Researcher: The target is a diamine N-acetyltransferase from the Terrabacteria group: MVRIEKLHEQNVKDCLHLKVTEDQDSFVSSFTESLAKAFIYYNQVTPFVIYNGTRVVGFILIRFNPDQNNYFIWQFLIDQHDQGKGYGEKALLQTIDWIRMDPRNQEIVTTYKIGNEKAVNLFNKFGFEQFEKIEDEVNVKLSL

The starting nanobody, numbered sequentially along its chain, is: EVQLVESGGGLVQAGGSLRLSCVASGITVRNSVIAWYRQPPGNERDWVATITKNGTAYADSVKGRFTVSRDNAKNTLYLQMNSLEPEDTATYYCWDIRKSIWGQGTLVTVSS

Modeller: All structures and binding effects here are computed predictions, not measurements.

Researcher: Is V33A/T56I predicted to improve on the starting baseline?

Modeller: No, it is roughly equal, so the baseline stays. In CDR1, Val33 only grazes the target's Phe126, Gly127 and Leu142, and alanine makes no lasting contact. CDR2 position 56 stays off the target with either side chain, so little seems to be at stake.

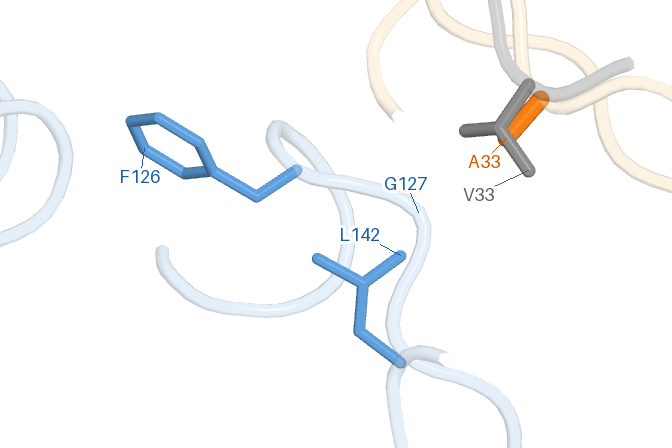
V33A near the target's Phe126, Gly127 and Leu142, with the old side chain gray, the new one orange and target residues blue. In every panel, a dashed line is a polar contact in that particular model; the text follows the consensus of the predictions, so the two can differ.

Researcher: Is predicted binding preserved, improved or reduced following G55Y/A57T?

Modeller: Greatly improved, and this becomes the baseline. Neither CDR2 position held the target before. Tyr55 now lies against the target's Asn124, Gly127 and Glu129, hydrogen bonding to Asn124 and to the backbone of Asn124 and Phe128. Thr57 also rests on Asn124. Tyrosine plausibly suits this helix end and loop because its ring covers surface while its hydroxyl reaches exposed backbone, though the two substitutions share the credit.

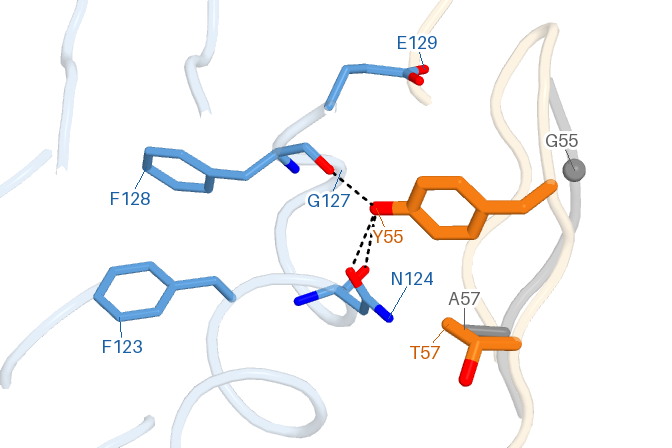
G55Y/A57T beside the target's Asn124, Gly127, Phe128 and Glu129.

Researcher: Does S32A/T56I/S100D gain or lose predicted affinity?

Modeller: It loses a great deal. The nanobody adopts a different pose, with CDR3 position 100 trading serine's hydrogen bond to the target's Arg100 for an aspartate salt bridge to Lys90. Positions 32 and 56 make no steady contact before or after, and the contacts do not reveal what drives the shift.

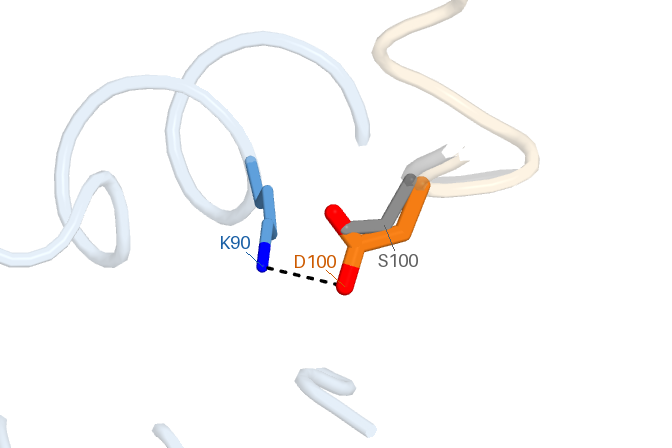
S100D and the target's Lys90, with the old binder laid onto the new pose.

Researcher: Is T50E/T52N an improvement in the predictions?

Modeller: No, it is a long step backward, with no reliable binding pose. In the baseline's CDR2, Thr50 hydrogen bonds to the backbone of the target's Lys125, while Thr52 sits against Gly127 and hydrogen bonds to Glu129. These close contacts may need compact hydroxyl side chains.

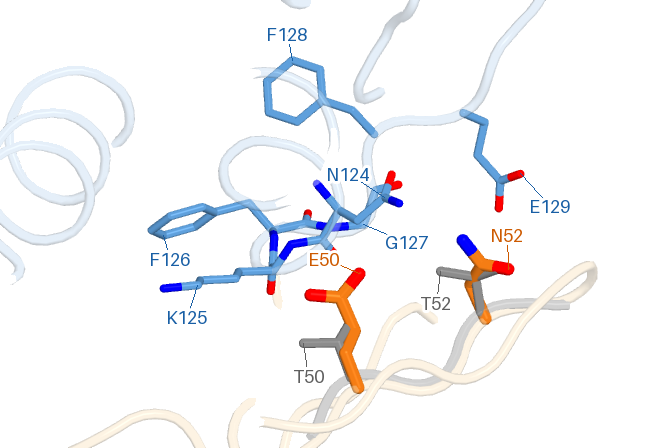
T50E/T52N laid onto the earlier pose, near the target's Lys125, Gly127 and Glu129.

Researcher: How does modelled binding respond to R30G/N31D/S100D?

Modeller: It improves, giving a new baseline. Asp100 forms a salt bridge with the target's Arg100, where serine offered a hydrogen bond. That may outweigh the like charge of the target's nearby Asp97 and the loss of hydrogen bonds from the binder's Tyr37 to Glu89 and Arg98 to Ser143. CDR1 positions 30 and 31 stay off the target. Since S100D also appeared in a losing step, its companions evidently matter.

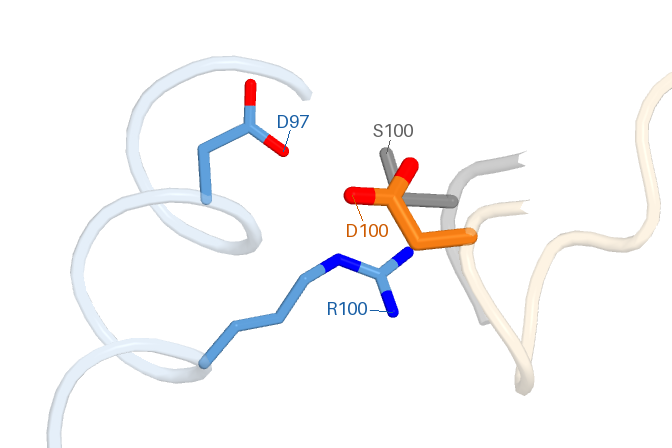
S100D beside the target's Asp97 and Arg100.

Researcher: Is I97Q/K99D/D100R expected to gain or lose affinity?

Modeller: It loses heavily, and the complex cannot be modelled with confidence. In the baseline's CDR3, Ile97 rests on the target's Phe126, Lys99 just brushes Arg100, and Asp100 pairs with that arginine. Making the hydrophobic contact polar and facing arginine with arginine could both hurt.

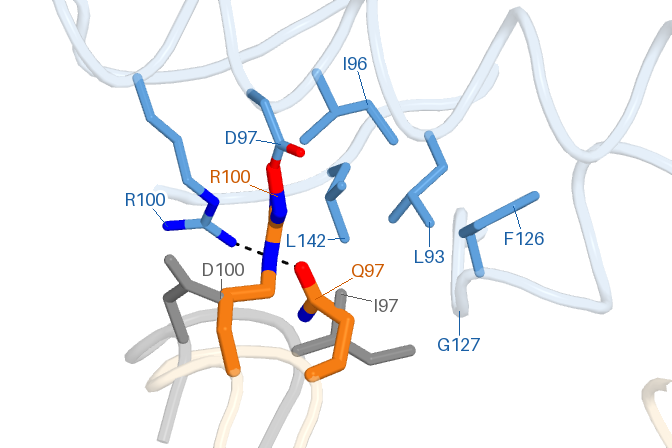
I97Q/D100R near the target's Asp97, Arg100, Phe126 and Leu142.

Researcher: Is S32A/N54Q predicted to beat the baseline?

Modeller: Yes, and both substitutions carry forward. In CDR2, Asn54 hydrogen bonded to the target's Glu129. The longer Gln54 still lies against Glu129 but reaches the backbone of Gln130, and the binder's Lys53 gains a backbone hydrogen bond to Glu129. A better fit along this strand is a plausible reason, although an indirect effect of Ala32, which stays off the target, cannot be excluded.

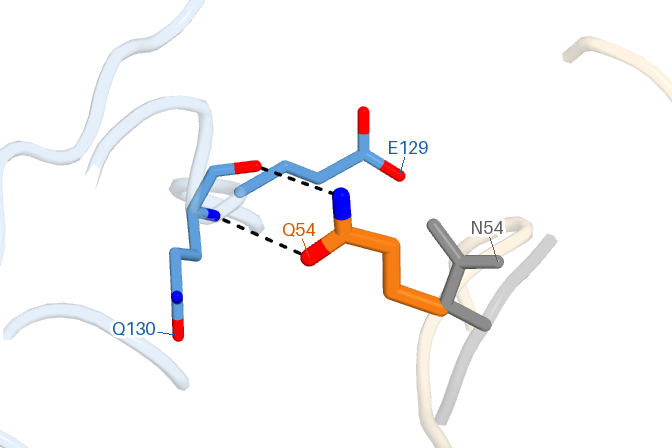
N54Q beside the target's Glu129 and Gln130.

Researcher: Does Y55N/T57Y preserve, improve or reduce predicted binding?

Modeller: It reduces it sharply. Asn55 hydrogen bonds to the target's Glu129 but gives up tyrosine's hold on Asn124, Gly127 and Phe128. The binder's Lys53 and Gln54 also lose their hydrogen bonds to the strand. Tyr57 merely leans on Asn124, as threonine did, so a ring there apparently cannot replace the one at 55.

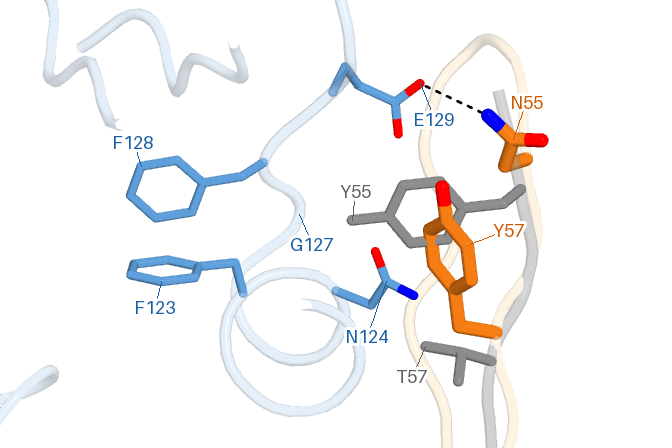
Y55N/T57Y near the target's Asn124, Gly127, Phe128 and Glu129.

Researcher: Does computed affinity rise or fall with T50A/R98I/D100E?

Modeller: It falls steeply, and no dependable pose emerges. Ala50 lacks the hydroxyl that bonded to the target's Lys125 backbone. Ile98 replaces a long CDR3 arginine that lay along Leu142 and Ser143, while Glu100 keeps the charge but lengthens it. The blame cannot be divided among them.

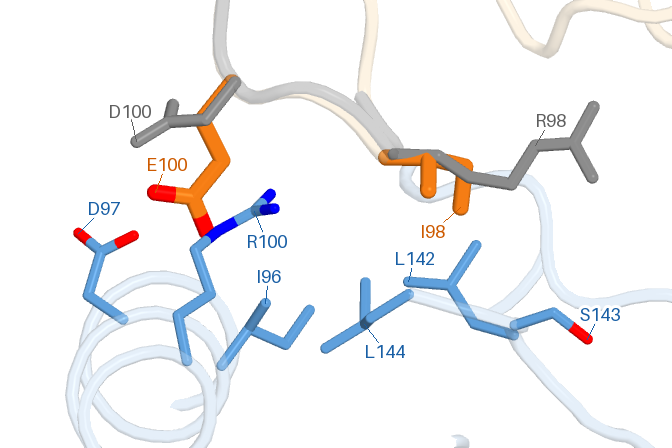
R98I/D100E laid onto the earlier pose, near the target's Arg100, Leu142 and Ser143.

Researcher: Does I97T/D100G come out ahead in the predictions?

Modeller: No, it is a step backward. Thr97 keeps the backbone bond to the target's Arg100 and adds a hydrogen bond to the Phe126 backbone, but loses contact with Leu142. Gly100 hardly reaches Arg100. The new bond seems too little to repay the lost hydrophobic contact and salt bridge.

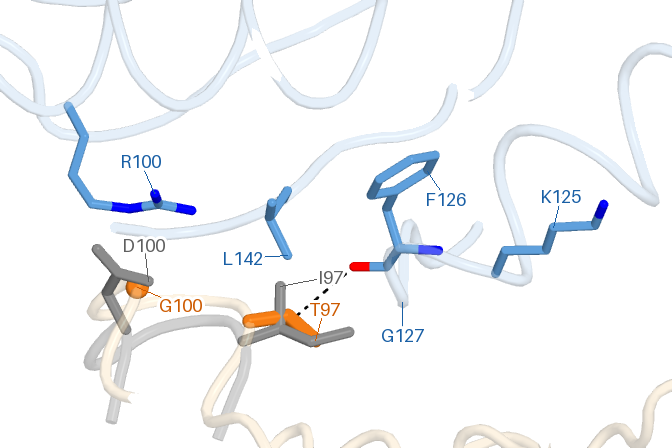
I97T/D100G near the target's Arg100, Phe126 and Leu142.

Researcher: What happens to predicted binding with K53H/I97H?

Modeller: It is much reduced. His53 keeps the backbone bond to the target's Glu129. His97, like threonine, bonds to the Phe126 backbone and loses Leu142. The binder's Thr50 also stops packing against Lys125, Trp95 leaves Phe126, and Arg98 loses its backbone bond to Arg100. The ring at 97 may be unsettling its neighbors.

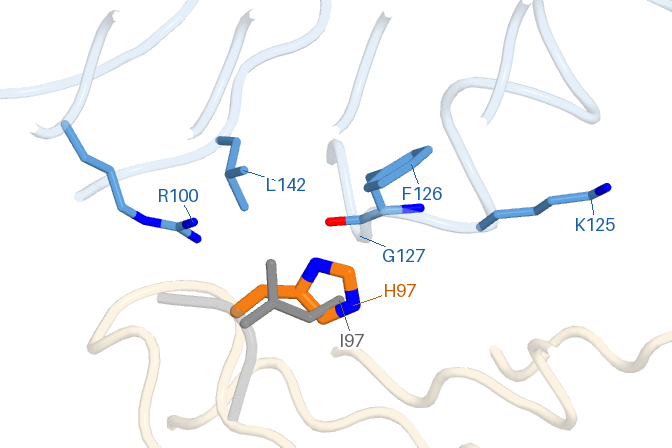
I97H near the target's Arg100, Phe126 and Leu142.

Researcher: Does T50Y/Y55D gain or lose affinity in the model?

Modeller: It loses substantially, and its placement on the target is uncertain. Tyr50 probably crowds the spot where threonine met the target's Lys125. Asp55 removes the ring from the loop and puts a negative charge near backbone carbonyls and Glu129.

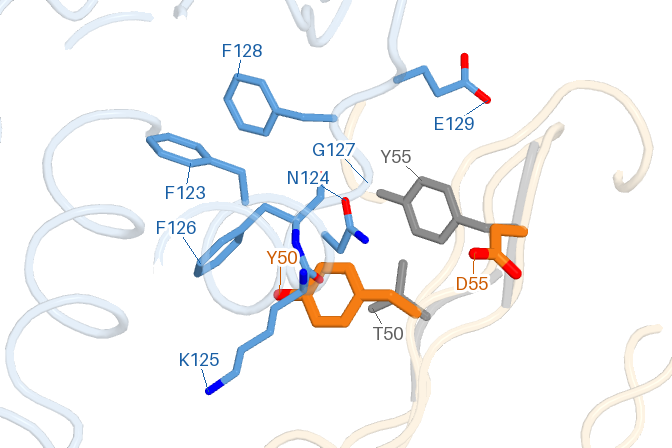
T50Y/Y55D laid onto the earlier pose, near the target's Asn124, Lys125, Phe128 and Glu129.

Researcher: Is Y55F/T57I/D100E a predicted improvement?

Modeller: No, it is far worse. Ile57 still touches the target's Asn124, and Glu100 keeps the salt bridge to Arg100. Phe55 still covers the loop, but without a hydroxyl it loses the hydrogen bonds to Asn124 and Phe128. That points to the hydroxyl, though this step does not isolate it.

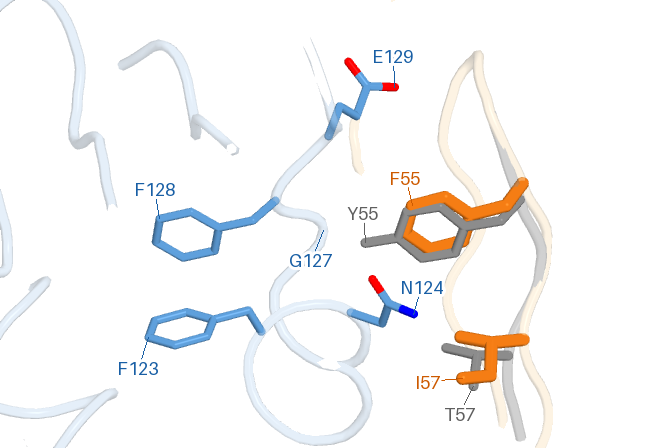
Y55F/T57I near the target's Asn124, Gly127, Phe128 and Glu129.

Researcher: Is binding expected to hold, improve or decline with T50F/Y55F/I97V?

Modeller: It declines markedly, leaving no trustworthy pose. Both phenylalanines lack the hydroxyls that bonded to the target's backbone, and Phe50 adds bulk beside Lys125. The shorter Val97 may also reach Phe126 and Leu142 less well.

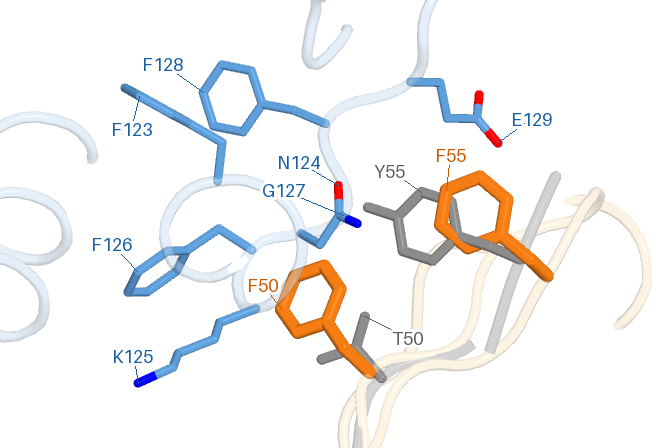
T50F/Y55F laid onto the earlier pose, near the target's Asn124, Lys125 and Phe128.

Researcher: Does Q54H/Y55G gain or lose predicted affinity?

Modeller: It loses a lot. His54 hydrogen bonds to the target's Glu129 instead of the Gln130 backbone, and Gly55 makes no lasting contact. The binder's Val33 and Thr52 come off Gly127, and Lys53 loses its bond to Glu129, suggesting that Tyr55 helps seat the surrounding residues.

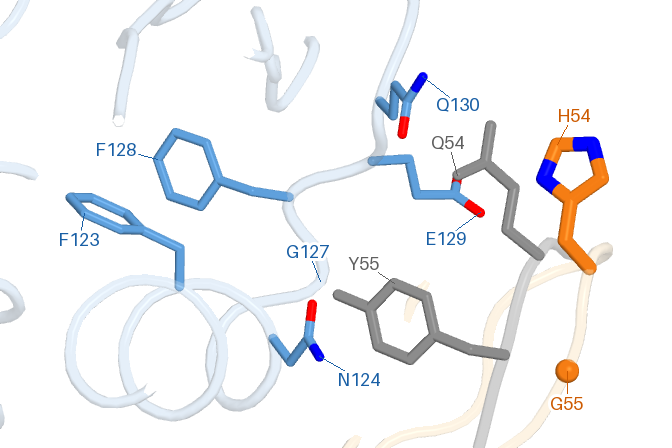
Q54H/Y55G near the target's Asn124, Gly127, Glu129 and Gln130.

Researcher: Is K53A/R98Y modelled as better than the baseline?

Modeller: No, much worse, with no convincing pose. Lys53 bonded to the target's Glu129 through its backbone, which alanine could also do. Tyrosine may fit poorly where the flexible Arg98 lay along Leu142 and Ser143. Both substitutions also remove a positive charge, so the cause remains open.

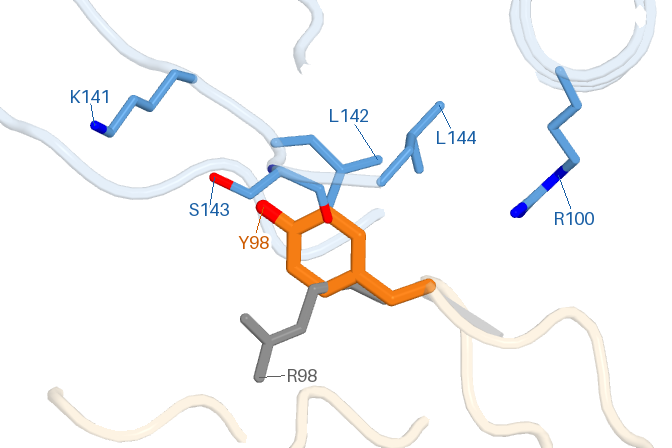
R98Y laid onto the earlier pose, near the target's Arg100, Leu142 and Ser143.

Researcher: Which design is best overall?

Modeller: The one carrying R30G/N31D/S32A/N54Q/G55Y/A57T/S100D, which has a confidently modelled interface and is predicted to bind far better than the start: EVQLVESGGGLVQAGGSLRLSCVASGITVGDAVIAWYRQPPGNERDWVATITKQYTTYADSVKGRFTVSRDNAKNTLYLQMNSLEPEDTATYYCWDIRKDIWGQGTLVTVSS

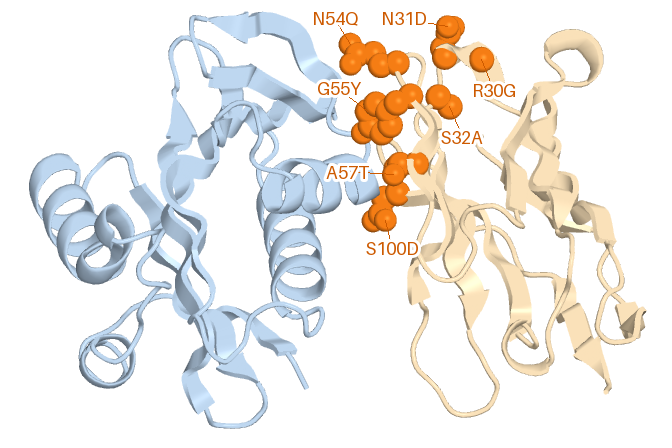
The final complex, with the target pale blue, the binder pale orange and side chains that differ from the start as orange spheres.

Researcher: What does this target want from a binder?

Modeller: The predictions favor a CDR2 that follows the target from Asn124 to Gln130 and bonds to its backbone. That means tyrosine at 55, supplying both ring and hydroxyl, compact threonines at 50, 52 and 57, and glutamine at 54.

In CDR3, they favor hydrophobic Trp95 and Ile97 against the target's Leu93, Phe126 and Leu142, a long Arg98 along Leu142 and Ser143, and aspartate at 100 facing the target's Arg100. The framework's Glu44 and Trp47, never varied, meet Lys90 and Lys125.

They disfavor replacing Tyr55, Thr50 or Arg98, making position 97 polar, or removing the negative charge at 100. Every step combines substitutions, so these preferences are inferences, best supported at positions 50, 55 and 97.